User: The site on this DUF4393 domain-containing protein mixes charged and amide side chains with a few nonpolar ones, mostly on helices. How can a nanobody make up for the water it strips from so polar a surface?

Target: MASLLDPFGLWGPTTRAVVATGTQVAIWTERQVLGALRSRLDIAAPPRPPRELAASTESRGGSPLRSKMDQLLDRALEQNSRAGRQELFHKIIDQLVPDEARIVGALSDGSASPMMHVFARTISGIGGEPILENASLVGKMANVSLPHMTPVYVSHLLSLGLVETGPEDPQLKNDYQILGADSAVLRALKAGKRGPMEARVERYTIRLSAFGRDLWDAATSGDNA

Starting nanobody: QVQLVESGGGLVQAGGSLRLSCAASGFTLSEFRAHWYRQAPGKEREWVAAINEEGNQIHYADSVKGRFTISRDNAKNTVYLQMNSLKPEDTAVYYCNVERRRGYYGYVDYWGQGTQVTVSS

Structure prediction before any mutation:
């Protein structure tokens, strides 16, 4: 499942599918993490003596930002996969708010929730400005305290690789109708009209990713210690 | 024998009211979410309203909000649609749809035969 370029399974095909819907945050996260790990692993053979020799010429000063990156990359060379996985899980959980934890928990039984994006209608029918992205019933399903923030929560969970999108599920037909009746979605549909032409809508499902499942199991079962 | 039967349709003047009923037999309706759909001649079927199993989550299409009320009486195995302030554009065959998901493969849905509502100007 995980490739050599994605040993954690964090940046799978679902993250790439979200790119087509305009979620640029997921793209930068995958690229940045994989790039740093591959660069350190690919150059793990580079001699450390050059850095020790370079110390005599480093009177011109490494920047504090460069020093932090170098320290992080050096830790990467010493870190085993178990310790790296635990550090990643802690970092990700530290970024969550309680409502987002509720959403992860609600999806932990393998269920999917409807999701949709609304774009402005163009003459060609292709593209269009995003008006509302990541609208979903998952906030209500998880009984979150701020249901109106659900698109923000979904965007954040997608960027962390904890949830993933799937294709529209015809068995959720009634759920898509309910989602379409949400006041924010109705406002977005009205805003996206072009004369008599309706706004463009893309429909998906959202569910816990394999990585999100791994994190949930590690955090709740205690058996992964 | 599983059946879902709508009733209460008819001819009414604009501004009037009708109450549709959807009675289930051969199964327990309380385990199902319920929906009303409608279809005008030559048009696609349109979702109208939804109510969850317990009756505490209710949703309406924008075109009917404030005029229609969905409700259920699980003891009578029946779902209702109270339609007030009717307009000619509400003229359609109204369908009751109920559905339940039980496990990964346990999806079940039933449809009624429909009841005609005609609103004259």
């Amino acid at each position: 499942m995980a490739s050599l370029l994605d040993p954690f399974g964090l940046w799978g095909p679902t993250t790439r599918a979200v790119v087509a819907t305009g979620t640029q945050v997921a793209i930068w996260t995958e690229r940045q993490v994989l790039g740093a790990l591959r660069s350190r692993l690919d150059i793990a053979a580079p001699p450390r003596p050059p850095r020790e020799l370079a110390a005599s010429t480093e009177s011109r000063g490494g920047s504090p930002l460069r020093s932090k990156m170098d320290q992080l990359l050096d830790r990467a060379l010493e870190q085993n996969s178990r310790a790296g996985r635990q550090e990643l899980f802690h970092k990700i959980i530290d970024q969550l708010v309680p409502d987002e934890a509720r959403i992860v928990g609600a999806l932990s039984d393998g269920s999917a929730s409807p999701m949709m994006h609304v774009f402005a209608r163009t003459i060609s029918g292709i593209g269009g400005e995003p008006i509302l992205e990541n609208a979903s019933l998952v906030g209500k399903m998880a009984n979150v305290s701020l249901p109106h923030m659900t698109p923000v929560y979904v965007s954040h969970l997608l960027s962390l690789g904890l949830v993933e999108t799937g294709p529209e599920d015809p068995q959720l037909k009634n759920d898509y109708q309910i989602l379409g009746a949400d006041s924010a979605v109705l406002r977005a549909l009205k805003a996206g009209k072009r004369g008599p032409m309706e706004a463009r809508v893309e429909r998906y499902t959202i569910r816990l990713s394999a990585f999100g499942r791994d994190l949930w199991d590690a955090a709740t079962s205690g058996d992964n210690a | 024998q599983v059946q879902l039967v709508e009733s209460g349709g008819g001819l009414v003047q604009a501004g009037g009211s009708l109450r549709l009923s959807c009675a289930a037999s051969g199964f327990t309706l309380s385990e199902f979410r319920a929906h009303w759909y409608r279809q005008a001649p030559g048009k696609e079927r349109e979702w109208v309203a939804a109510i969850n199993e317990e009756g505490n989550q209710i949703h309406y299409a924008d075109s009917v909000k404030g005029r229609f009320t969905i409700s259920r009486d699980n003891a009578k195995n029946t779902v209702y649609l109270q339609m007030n302030s009717l307009k000619p554009e509400d003229t359609a065959v109204y369908y009751c749809n109920v559905e339940r998901r039980r496990g990964y493969y346990g999806y079940v849905d039933y449809w009624g035969q429909g009841t005609q509502v005609t609103v004259s100007s």

Reply: In general, by supplying replacement hydrogen bonds and complementary charges. Here binder H35, Y37 and N97 hydrogen-bond to target N174, binder R33 pairs with target D175, and binder R101 and Y107 meet target Q171. Binder W47, A50 and H59 cover target I178. Numbering is sequential along each chain, not by an antibody scheme. All structures and outcomes here are predicted, and none is measured.

User: Is N97→Q with E99→L, in the binder's CDR3, deleterious to binding?

Reply: Yes, it is predicted to be strongly deleterious. Binder N97 hydrogen-bonds to target N174, which binder E99 grazes. A longer amide and a nonpolar neighbour may suit that polar spot poorly, but the variant has no reliable pose to confirm this. The starting design stays.

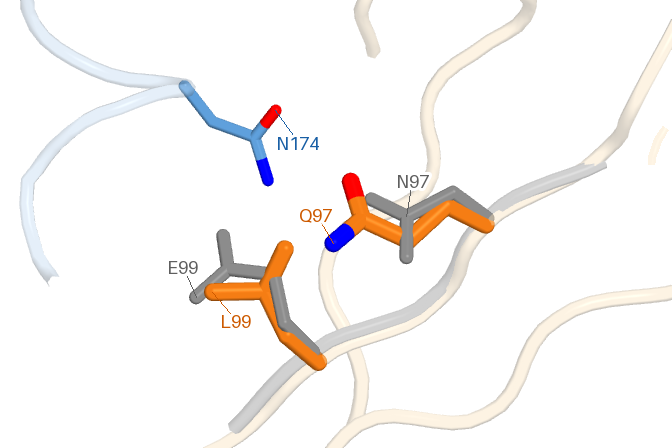
Binder N97→Q and E99→L are overlaid on the earlier pose beside target N174, with old side chains gray, new ones orange and the target blue. These views use one predicted model apiece and draw its polar contacts as dashes; the discussion ignores those that don't recur across predictions.

User: Does R101→Q with Y107→K retain, exceed or fall short of the starting design's binding?

Reply: It falls far short in the prediction and is dropped. Binder R101 hydrogen-bonds to target Q171, including its backbone, while binder Y107 rests against it. The variant cannot be placed with confidence, perhaps because both of these CDR3 partners change at once.

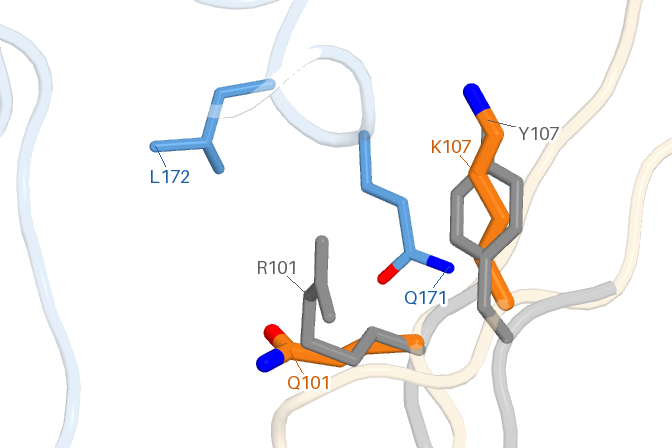
Binder R101→Q and Y107→K are overlaid on the earlier pose near target Q171 and L172.

User: Should E99→D alone bind worse than the starting design?

Reply: No, it is expected to bind better, and becomes the best design so far. Where glutamate only brushes target N174, aspartate forms a hydrogen bond. Being one methylene shorter, it probably positions the same charge more suitably. Binder Y107 also gains a hydrogen bond to the backbone of target Q171.

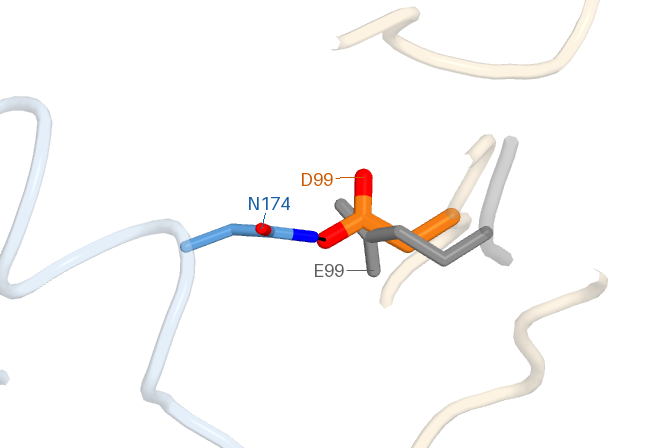
Binder E99→D is shown with target N174.

User: Is D99→L with Y104→R deleterious?

Reply: Yes, severely so in the prediction, and neither is kept. Leucine cannot make binder D99's hydrogen bond to target N174, and arginine replaces a CDR3 ring lying against target G110. With no dependable pose, the blame cannot be divided.

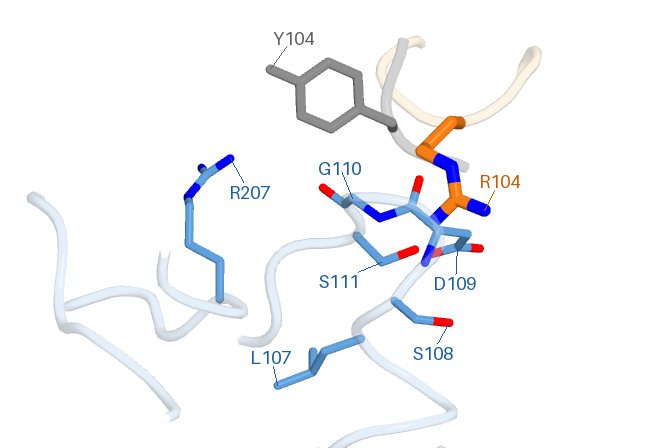
Binder Y104→R is overlaid on the earlier pose near target L107 to S111 and R207.

User: How does R33→G with Y107→F compare with the best design so far?

Reply: Its computed binding falls far short, so it is discarded. Glycine removes the CDR1 charge that pairs with target D175. Phenylalanine keeps the ring but lacks the hydroxyl that probably bonds to the backbone of target Q171. Either loss could matter, and the new pose is uncertain.

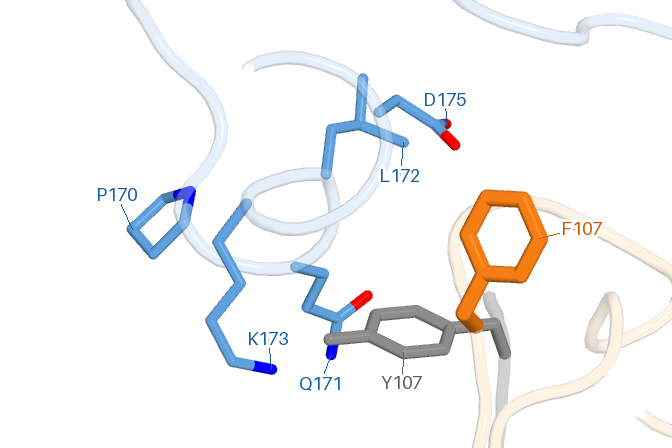
Binder Y107→F is overlaid on the earlier pose near target P170 to K173 and D175.

User: Should R33→K with G106→L bind worse?

Reply: Yes, it is predicted to bind far worse, and is set aside. Binder R33 forms a salt bridge with target D175, and binder G106 skims target Q171. Lysine has less reach, while leucine may crowd or stiffen CDR3, but no trustworthy pose emerges to test either idea.

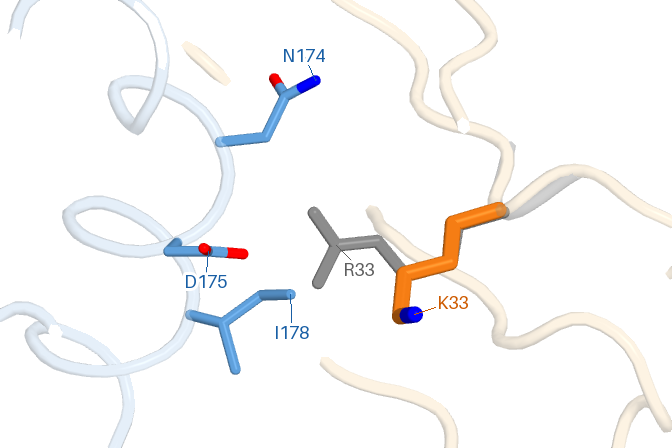
Binder R33→K is overlaid on the earlier pose near target N174, D175 and I178.

User: Does D99→F with R101→K harm binding?

Reply: Yes, the predicted harm is large, and the pair is dropped. At this stage binder R101 only grazes target D175, whereas binder D99 hydrogen-bonds to target N174. A bulky ring in place of that acceptor is a plausible cause, though the variant's contacts are unresolved and lysine may contribute.

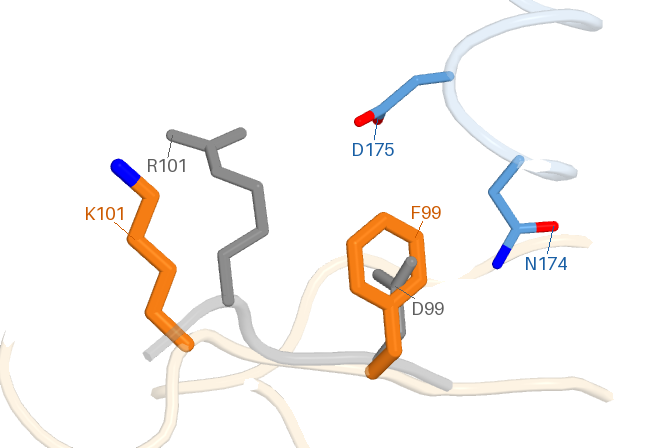
Binder D99→F and R101→K are overlaid on the earlier pose beside target N174 and D175.

User: Does G103→R with V108→T match, exceed or fall short of the best design so far?

Reply: It exceeds it in predicted binding, and both mutations carry forward. Neither original CDR3 residue has a steady target contact. Binder R103 now lightly touches target D109, binder T108 makes no lasting contact, and binder Y104 leaves target G110. Charge attraction may help, but so light a touch explains little.

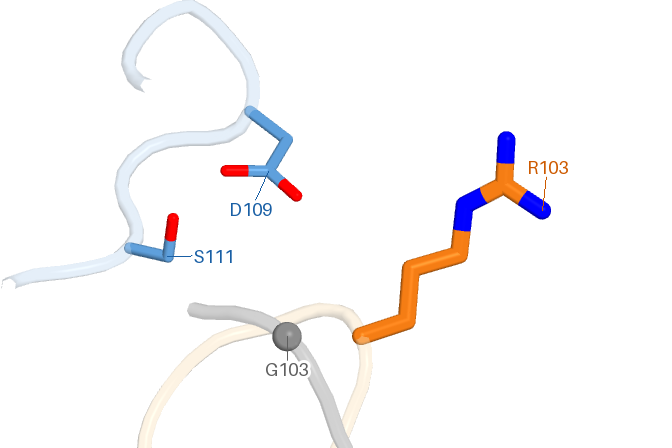
Binder G103→R is shown with target D109 and S111.

User: Would Y104→G with D109→E, at the binder's own position 109, bind worse?

Reply: No, it is modelled to bind better, and becomes the best design so far. Binder D109 has no steady partner, but E109 forms a salt bridge with target K173, plausibly thanks to its extra methylene. Binder R101 also regains its hydrogen bond to the backbone of target Q171. Binder position 104 has no stable contact before or after, though glycine could help the loop settle.

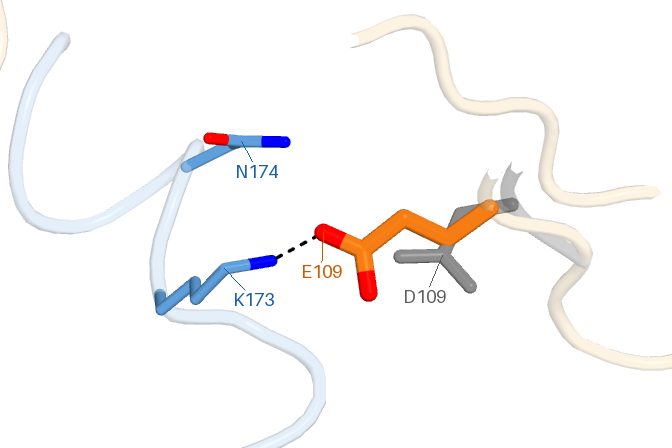
Binder D109→E is shown with target K173 and N174.

User: Is N97→D deleterious?

Reply: Yes, the prediction is far worse, so binder N97 stays. Aspartate keeps the hydrogen bond to target N174 and adds a salt bridge to target K173, while binder H35 gains contact with target I178. However, binder D62 loses a salt bridge with target K190, and binder R101 loses its bond to the backbone of target Q171. The new charge may cost more in lost water and disturbed contacts than its pairing returns.

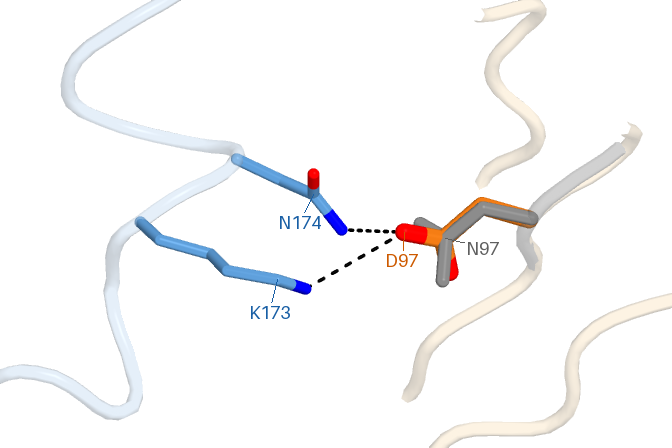
Binder N97→D is shown with target K173 and N174.

User: Does R103→G with E109→D retain the binding of the best design so far?

Reply: It falls short in the prediction, so both reversals are rejected. Binder R103 by now lies against target D109, which glycine hardly reaches. Shortening binder E109 loses the salt bridge to target K173, and binder R101 again releases the backbone of target Q171. This suggests that at least one of the longer side chains is useful.

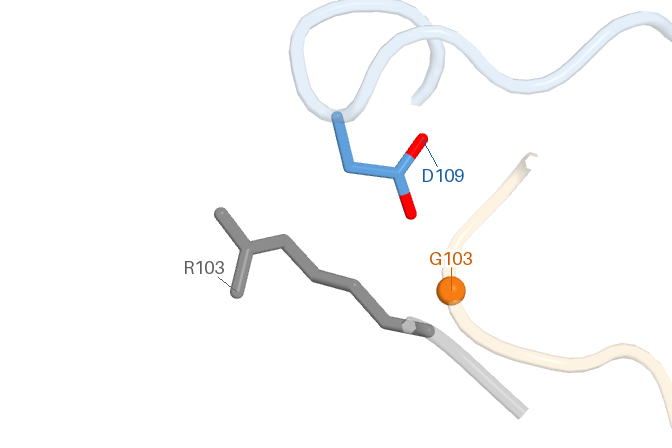
Binder R103→G is shown with target D109.

User: Should R33→K with D99→P bind worse?

Reply: Yes, far worse by prediction, and it is not kept. Binder R33 pairs with target D175, and binder D99 bonds to target N174 despite sitting near that same negative charge. Proline would remove this repulsion, but it also sacrifices the hydrogen bond and constrains the backbone. No credible pose separates its effect from lysine's.

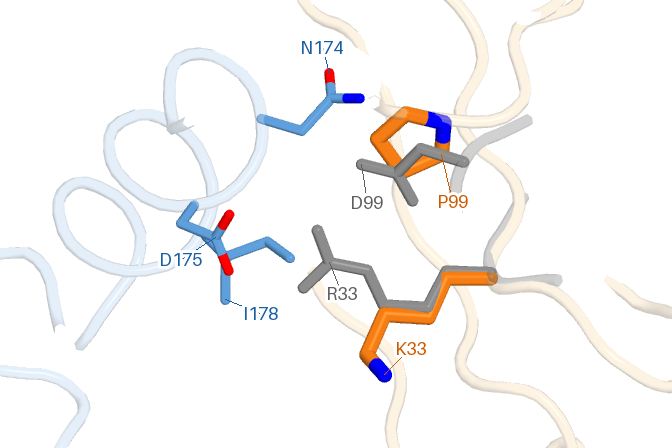
Binder R33→K and D99→P are overlaid on the earlier pose near target N174, D175 and I178.

User: Is Y107→R with E109→S damaging?

Reply: Yes, the computed damage is large, and both are dropped. Binder Y107 leans on target Q171 and binder E109 pairs with target K173, but neither replacement holds a contact. The pose shifts, and the links from binder D62 to target K190 and from binder R101 to target Q171 disappear. One or both original residues may help orient the nanobody.

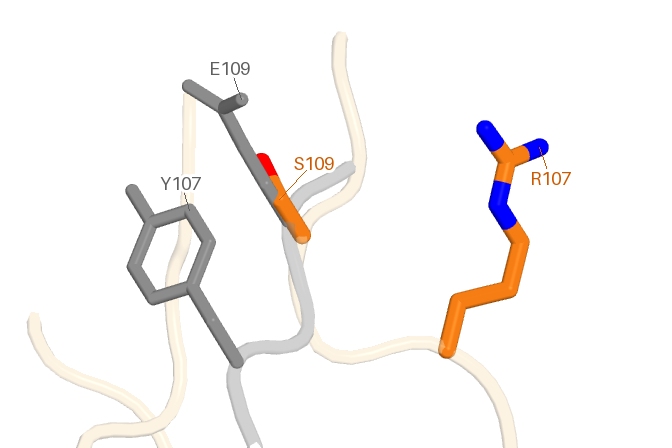
Binder Y107→R and E109→S are shown with the old binder overlaid on the new pose.

User: Does R33→K alone retain, exceed or fall short of the best design so far?

Reply: It falls far short in predicted binding, so arginine stays. Lysine still forms the salt bridge with target D175, so the contacts do not explain the loss. Arginine's longer reach and flat guanidinium group may offer a geometry that lysine cannot. This fits the earlier paired losses with lysine or glycine here.

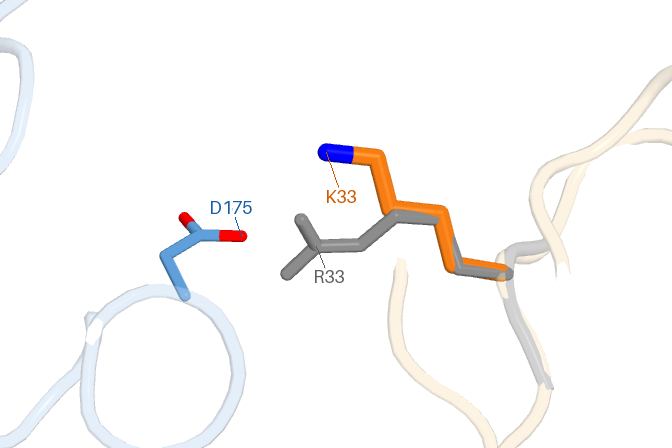
Binder R33→K is shown beside target D175, with the old binder overlaid on the new pose.

User: Should E53→G with E54→R, in CDR2, bind worse?

Reply: Yes, it is expected to bind worse, and the glutamates stay. Neither position contacts the target steadily before or after, so the interface offers no direct explanation. Altered loop shape or overall charge might be responsible.

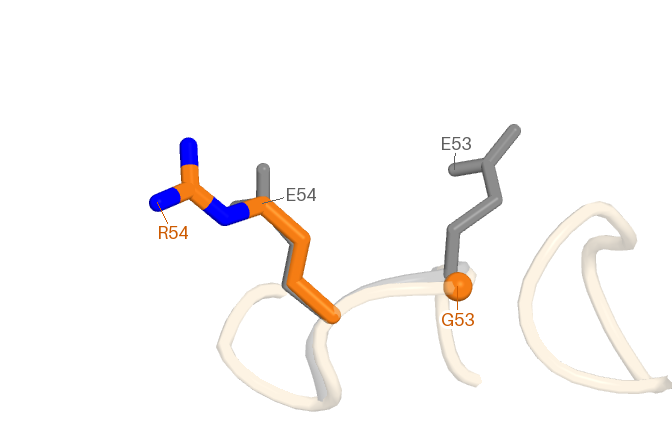
Binder E53→G and E54→R are shown with the old binder overlaid on the new pose.

User: Which design is best overall?

Reply: The one carrying E99→D, G103→R, Y104→G, V108→T and D109→E. It is predicted to bind far better than the start, with moderate confidence in its interface.

Final nanobody: QVQLVESGGGLVQAGGSLRLSCAASGFTLSEFRAHWYRQAPGKEREWVAAINEEGNQIHYADSVKGRFTISRDNAKNTVYLQMNSLKPEDTAVYYCNVDRRRRGYGYTEYWGQGTQVTVSS

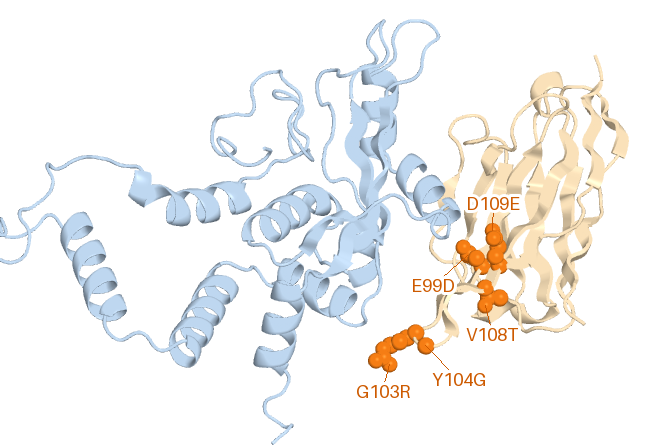
The whole final complex shows the target in pale blue and the binder in pale orange, with side chains that differ from the start as orange spheres.

User: What does this target want from a binder?

Reply: The predictions favor hydrogen-bonding partners around target N174, supplied by binder H35, Y37, N97 and D99. Single mutations give the clearest preferences: a neutral amide over an acid at binder 97, aspartate over glutamate at 99, and arginine over lysine at 33, opposite target D175.

Paired mutations give less direct support for binder E109 reaching target K173, binder R103 against target D109, and binder R101 and Y107 at target Q171. Binder W47, A50 and H59 cover the target's Q177, I178 and A181 patch, and binder D62 pairs with target K190, though these positions, like binder H35 and Y37, are untested.

The predictions favor avoiding nonpolar residues at binder 99, although these appear only alongside other mutations. They also caution against assuming that a conserved charge is harmless or that an added salt bridge is a gain.